The target is General stress protein FMN-binding split barrel domain-containing protein, from Actinomycetes.

Target sequence: MTDQQLSKETVVKQLRNADWVMLTSTGADGKLVSHPMTPQEVTDDADVLFLFSTAVSQAEALKKSNHVNIAVSETGSWLSVAATVEFVDDQAKIDELWNEDMEAYFDGRHDPNLGLLRANAESAQSWGLSGGKIENLFEMAKSRVTGDKPDGGTGTAEL

Starting nanobody binder, numbered sequentially along the chain: QVQLQESGGGLEQPGGSLRLSCATSGVTVRRNAMGWYRQAPGKQRELVATFTIFGGIEYADFVEGRFTISRDNAKNTVYLQMNGLRPEDTAVYYCHALVFFNGFLPLPEYWGQGTQVTVSS

Predicted starting complex, target first:
Amino acid sequence: MTDQQLSKETVVKQLRNADWVMLTSTGADGKLVSHPMTPQEVTDDADVLFLFSTAVSQAEALKKSNHVNIAVSETGSWLSVAATVEFVDDQAKIDELWNEDMEAYFDGRHDPNLGLLRANAESAQSWGLSGGKIENLFEMAKSRVTGDKPDGGTGTAEL
Amino acid sequence: QVQLQESGGGLEQPGGSLRLSCATSGVTVRRNAMGWYRQAPGKQRELVATFTIFGGIEYADFVEGRFTISRDNAKNTVYLQMNGLRPEDTAVYYCHALVFFNGFLPLPEYWGQGTQVTVSS
């Protein structure tokens, strides 16, 4: 069967099962760079929340160029999520996501260098070797005109 | 503040057993590289066994299946079960943590004070 569609629920499951992801972003010099990241929360809409230092130079680079990719690679299973990122001013969510490992980096949950980065998922593609098939690309539904966006492998929809 | 406190060292006979414990605070043992190093007098500190950041377990070749690393996530404690002890296992054993948060920040490492293991000859 060649028309399986990757569901949002499958993307959420794959992201929630990952202990860490690779985040690809544009660095200050304009080059694409990838860093391992620990997701703190994956929403039902496949958005990913990261606690993040606003003091690293990449924090400013992400504000200037906010398109990123989140990749998960496991034996026989791969996921690529295209997303945009934003820093979110939400201390209540930071308090919820705070864990004791963060004390190695920050002076408590109110440290002015501690921020919350939200990756808003836009589309994803998954490759799985179960049955030898590649799952379809999906996109988050949004109000926009569609019809001229190229497929990534099977069917796609614009936001 | 990160604290690593070793216990369980002591004197043993060859072929004997000891169980080392590392009680931790300020570091979550489930999510970080946590393990054991040793240092004999006049020698460099060397890896014995560790959980890696990426979810694996690594043993030094000299362990030869005699030691087993484990953890109790609820007690935030890492253990080293040492069986088949030999005189060359005599050393101070250190608990070690390497903390990972993300790739944008340095990975801090922490050491305990050490616990002496002595195996009579």

Every structure here is computed, and every change in binding is a prediction rather than a measurement.

Trial 1 pairs V27T in the binder's CDR1 loop with N102D in CDR3. V27 grazes the target's E100 and D101, while N102 rests against the target's M37. What do a new hydroxyl and a negative charge do here?

Result: The pair is predicted to destabilize the complex greatly, and both swaps are dropped. No reliable pose emerges, so there are no new contacts to interpret, and neither swap can be singled out.

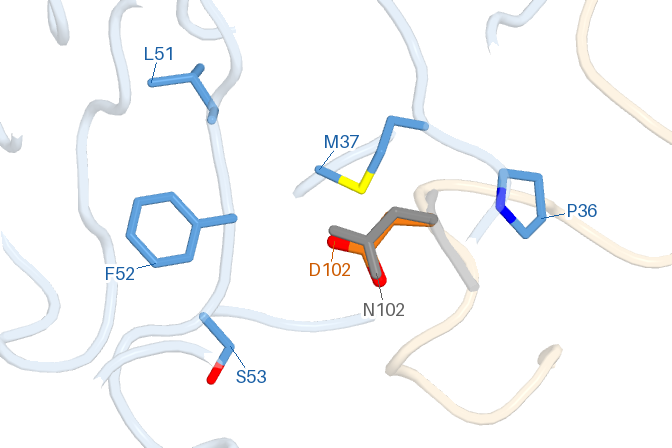
N102D near target P36, M37 and L51, with the old side chain in gray, the new one in orange and target residues in blue. The close-ups each come from a single predicted structure, whose polar contacts are dashed; the description keeps to bonds found in a majority of the models.

Trial 2 makes F101L in CDR3. The binder's F101 packs against target L51, F52, M102, Y105 and F106, and its backbone hydrogen-bonds to target T38. Can leucine stand in for the ring?

Result: Predicted stability is essentially unchanged, and the starting design stays. Leucine packs only against target Y105 and F106, but makes backbone hydrogen bonds to T38 and Y105. Gains elsewhere, including a bond from binder N102 to the target's L51 backbone, may offset the lost packing.

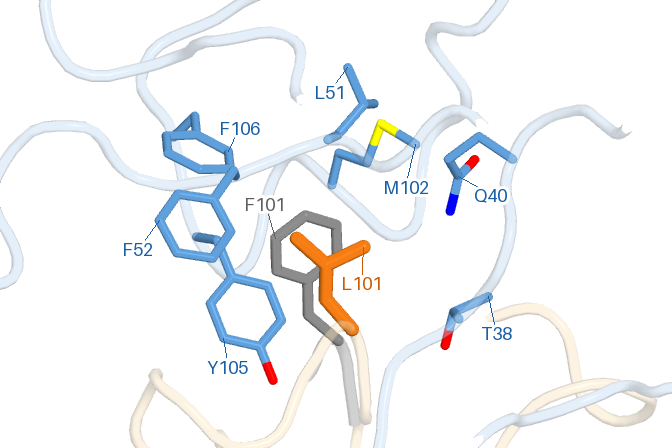
F101L among target T38, L51, F52, M102, Y105 and F106.

Trial 3 makes P108K in CDR3, where proline lies against target Y105. What happens when a rigid residue gives way to a long, positively charged one?

Result: The swap is predicted to stabilize the complex and is carried forward. Lysine still packs against target Y105. Nearby, binder F100 gains target W20 and binder L105 gains target F106, while binder F54 and F101 lose those respective contacts. Removing proline may let the loop settle differently, though this exchange does not clearly explain the gain.

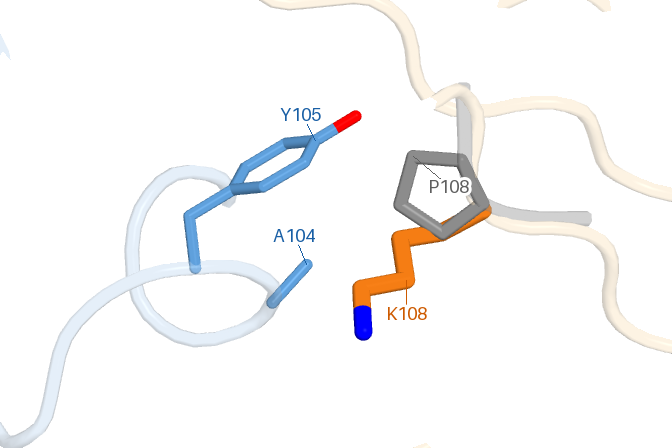
P108K beside target A104 and Y105.

Trial 4 combines N32K in CDR1 with N102I in CDR3. The binder's N32 hydrogen-bonds to target D101, and its N102 contacts target M37. How does a lysine facing the acid, with an isoleucine facing the methionine, fare?

Result: A large destabilization is predicted, and the pair is discarded. The model finds no trustworthy pose, leaving the cause unresolved. Pairings that look complementary on paper must still fit the available space.

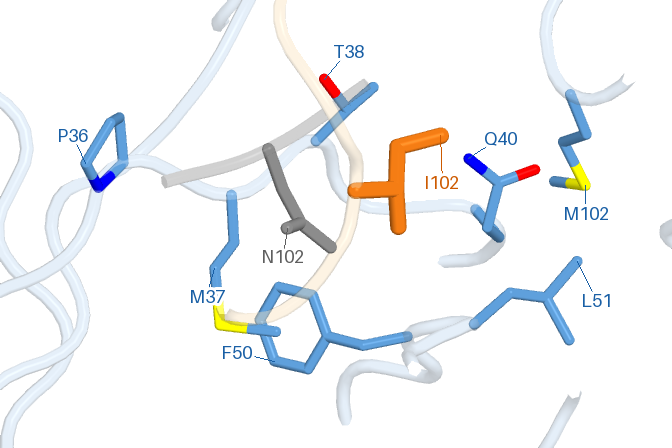
N102I near target P36, M37, T38 and L51.

Trial 5 makes F100V and L107E, both in the binder's CDR3. F100 now packs against target W20 and P36, whereas L107 only brushes target Y105. What follows from shrinking one and charging the other?

Result: Together they are predicted to stabilize the complex, and both join the best design so far. Valine keeps target W20 but loses P36, and glutamate remains at the margin. Binder I53 and F54 in CDR2 now pack against target W20, and binder F101 regains target F106, although some other packing is lost. The smaller valine may make room around the tryptophan, but the two effects cannot be separated.

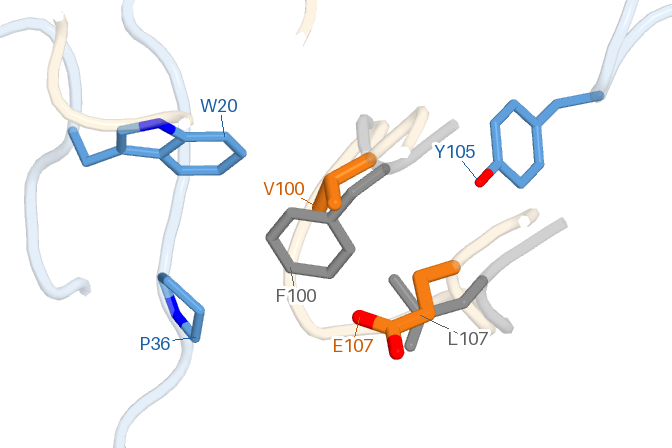
F100V and L107E with target W20, P36 and Y105.

Trial 6 makes V27H in CDR1, where valine has only a glancing contact with target D101. Is a larger, polar ring useful here?

Result: Histidine is predicted to destabilize the complex, so valine stays. The ring reaches target N99 and E100, but binder R31 loses its packing on target N99 and its salt bridge to D101, meeting T38 instead. The new contacts probably fail to repay the lost charge pair.

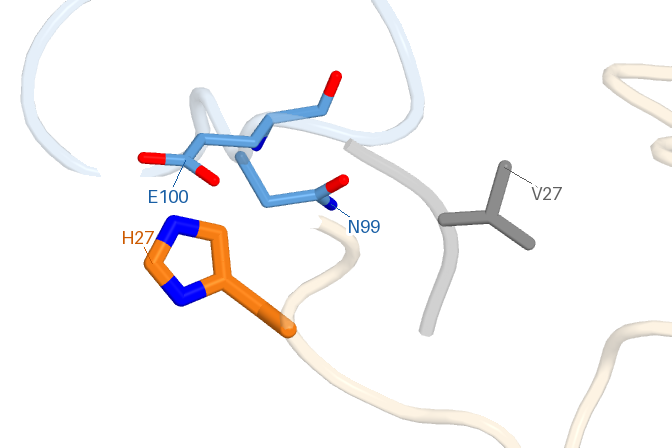
V27H near target N99 and E100, with the old binder laid onto the new pose.

Trial 7 returns to F101L, now with K108, V100 and E107 in the binder. The phenylalanine contacts target L51, F52, M102, Y105 and F106. Does the background matter?

Result: This time the swap is predicted to destabilize the complex greatly, and it is rejected. Leucine again keeps only target Y105 and F106, and binder N102 again bonds to the target's L51 backbone. However, the leucine backbone bonds seen in trial 2 are absent, which may leave the lost packing uncompensated.

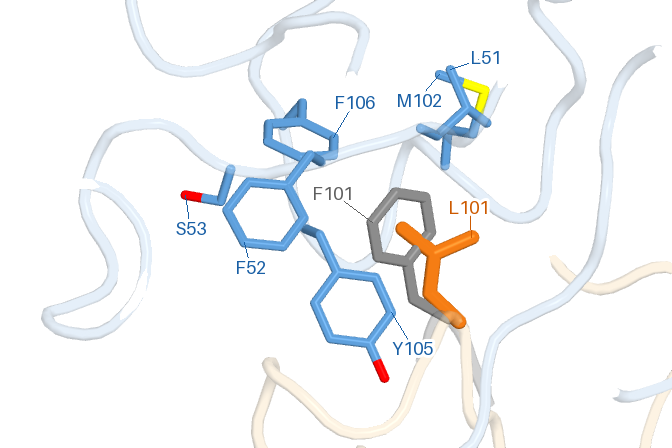
F101L among target L51, F52, M102, Y105 and F106.

Trial 8 makes L105E in CDR3. The binder's leucine nestles against target S53, V56 and Y105. Can a carboxylate take its place?

Result: The prediction is a much less stable complex, and leucine is retained. Glutamate holds only target Y105, and binder I53 loses its packing on target W20. This largely nonpolar spot probably suits leucine's shape and offers a charge little in exchange for shedding water.

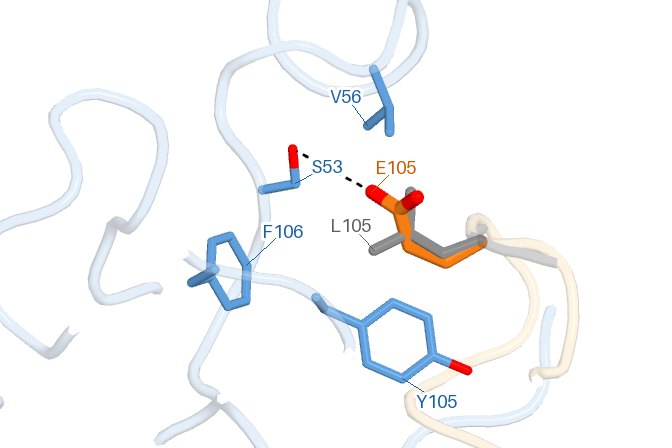
L105E beside target S53, V56 and Y105.

Trial 9 makes V99L in CDR3, at a residue whose backbone hydrogen-bonds to target Y105. What does one more carbon do?

Result: Leucine is predicted to stabilize the complex and enters the best design so far. The backbone bond persists, while binder L105 loses contact with target V56. These contacts do not account for the improvement.

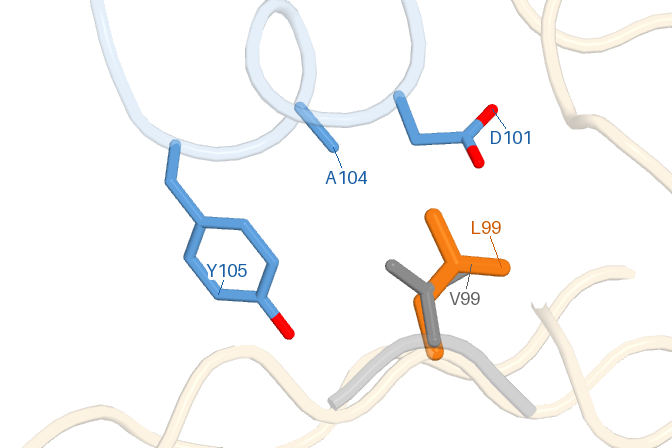
V99L near target D101, A104 and Y105.

Trial 10 makes F101Y. The binder's ring currently sits against target L51, M102, Y105 and F106. How does that pocket respond to an added hydroxyl?

Result: Tyrosine is predicted to destabilize the complex sharply and is not kept. It hydrogen-bonds to target Q40 and still packs against M102 and Y105, but loses L51 and F106. Binder L105 also loses target S53. Accommodating the hydroxyl seems to cost more hydrophobic packing than the bond is worth.

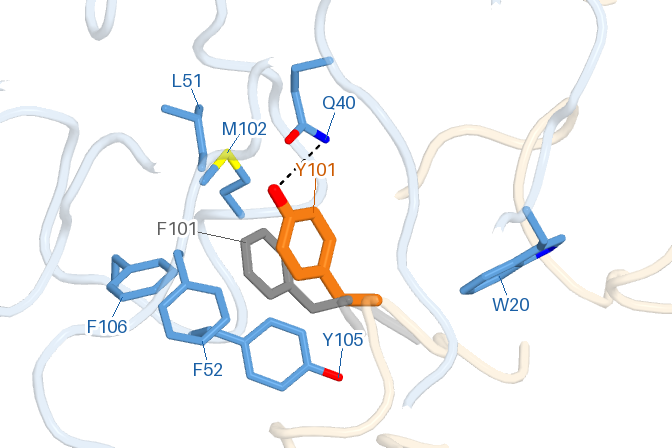
F101Y among target Q40, L51, M102, Y105 and F106.

Trial 11 makes G26W in CDR1, where glycine scarcely reaches target D101. What does the largest side chain do in place of the smallest?

Result: The complex is predicted to be destabilized, so glycine remains. Tryptophan packs against target E100, D101 and A104, with no contacts lost elsewhere. Covering acidic groups with a bulky ring may be costly, or the loop may need glycine's flexibility.

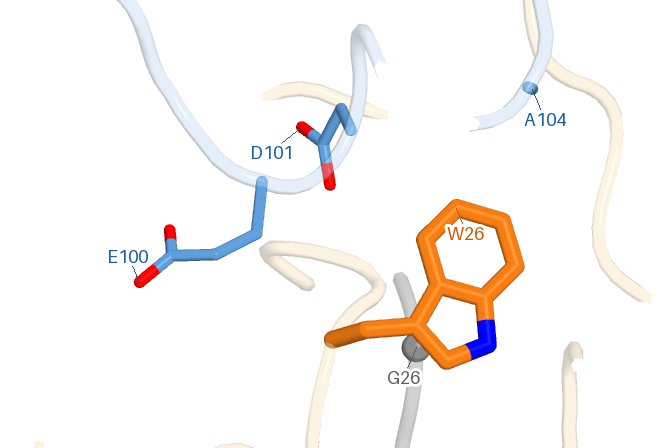
G26W against target E100, D101 and A104.

Trial 12 couples N102F with E107D in CDR3. Binder N102 leans on target M37, and binder E107 skims target Y105. What comes of adding a ring and shortening the acid?

Result: The combination is predicted to destabilize the complex greatly and is set aside. Phenylalanine spreads over target W20, P36 and M37, while aspartate stays peripheral. Binder V100 loses target W20, and binder G103 switches its backbone hydrogen bond from target P36 to S53. The ring may be displacing the loop, though neither swap is tested alone.

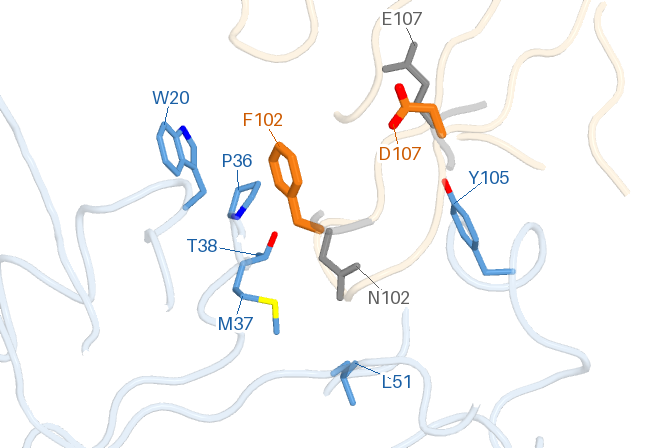
N102F and E107D with target W20, P36, M37 and Y105.

Trial 13 tries F101L with L99 now in the binder. The phenylalanine touches target L51, M102, Y105 and F106. How does leucine do in this setting?

Result: The swap is predicted to destabilize the complex, and phenylalanine stays. Leucine retains only target Y105. Binder L105 loses target S53, and binder K108 loses a hydrogen bond to the target's A104 backbone. New contacts from binder G26 and L99 apparently cannot make up for a poorly filled pocket.

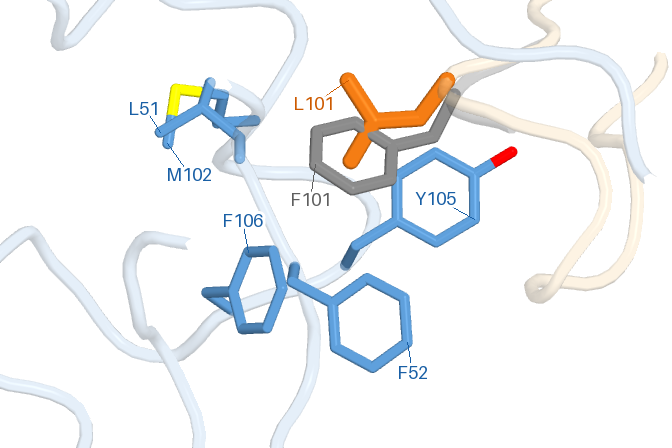
F101L with target L51, M102, Y105 and F106.

Trial 14 combines F101L with N32T. Binder F101 occupies the same pocket, and binder N32 hydrogen-bonds to target D101. What happens when both get smaller?

Result: A large loss of stability is predicted, and neither swap is kept. Leucine contacts target L51, M102 and Y105, but threonine hardly reaches target D101, and binder R31 loses its salt bridge there. Since F101L alone costs less in trial 13, N32T probably adds to the penalty by weakening this polar network.

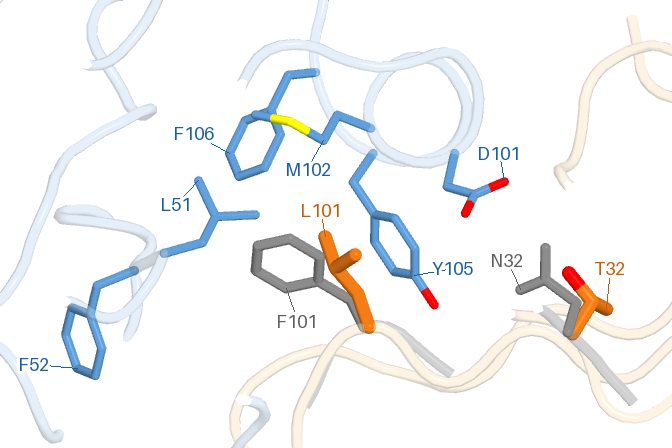
F101L and N32T with target L51, D101, M102 and Y105.

Trial 15 makes L105I, where the binder's leucine packs against target S53 and Y105. Are the two isomers interchangeable?

Result: Isoleucine is predicted to destabilize the complex and is passed over. It keeps target Y105 but loses S53, and neighboring binder P106 loses its backbone hydrogen bond to target Y105. Branching closer to the backbone probably spoils the fit, so shape appears to matter alongside hydrophobicity.

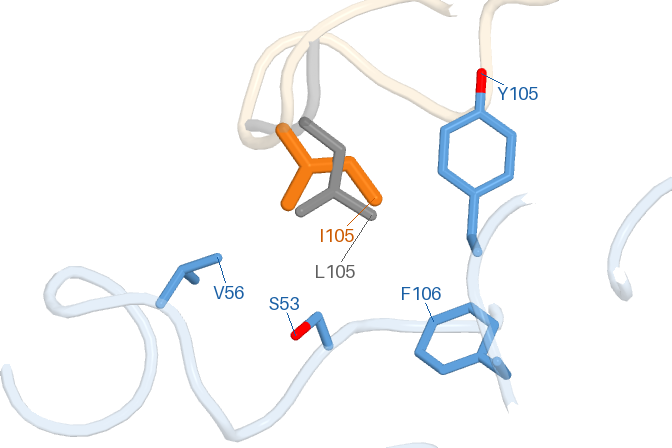
L105I beside target S53 and Y105.

Trial 16 makes L105R, replacing that same leucine between target S53 and Y105. How does a long, positive side chain fare?

Result: Arginine is predicted to destabilize the complex greatly, so leucine stays. It packs against target Y105 and hydrogen-bonds to that residue's backbone, but loses S53. Like glutamate, it probably adds the cost of burying a charge to the loss of leucine's fit.

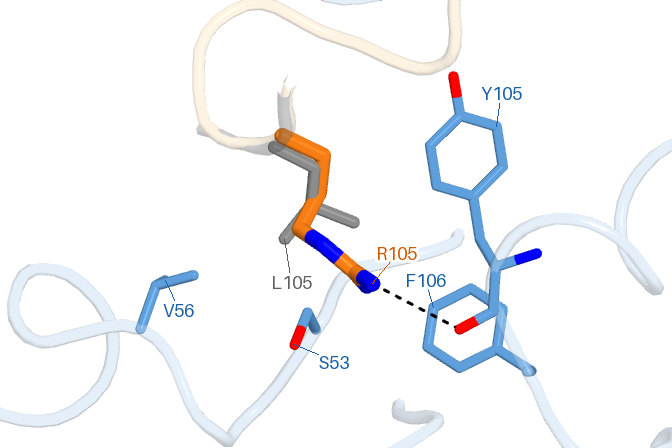
L105R beside target S53 and Y105.

The best design overall comes from trial 9 and carries V99L, F100V, L107E and P108K. It is predicted to form a far more stable complex than the starting nanobody, with a confidently modelled interface.

Final sequence: QVQLQESGGGLEQPGGSLRLSCATSGVTVRRNAMGWYRQAPGKQRELVATFTIFGGIEYADFVEGRFTISRDNAKNTVYLQMNGLRPEDTAVYYCHALLVFNGFLPEKEYWGQGTQVTVSS

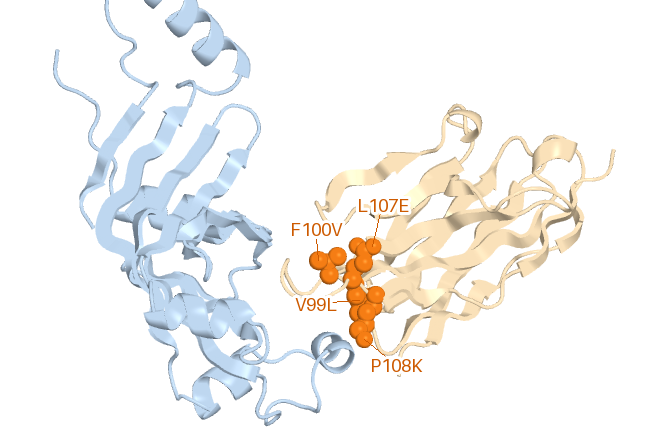
The final complex, with the target in pale blue, the binder in pale orange and side chains that differ from the start as orange spheres.

What, then, does this target want? The predictions favor a hydrophobic CDR3 core: phenylalanine at binder position 101 against target L51, M102, Y105 and F106, and leucine at binder position 105 against target S53 and Y105. Binder F104, never varied, covers target H35, M37, F52, V56 and Q58. Backbone hydrogen bonds join binder G103 to target P36, and binder L99 and P106 to target Y105.

Around this core, the predictions favor leucine at binder position 99, lysine at 108 against target A104 and Y105, and V100 together with E107, with binder V100 and F54 sharing target W20. The acidic patch at target E100 and D101 is met by polar and positive side chains, namely binder T28, R31 and N32.

The predictions argue against bulky rings at binder positions 26 and 27, tyrosine or, in the improved backgrounds, leucine at 101, and charge or early branching at 105. Binder N102 is safest left alone, although its replacements appear only in pairs. Throughout, keeping the core packing and the salt bridge tends to count for more than adding contacts.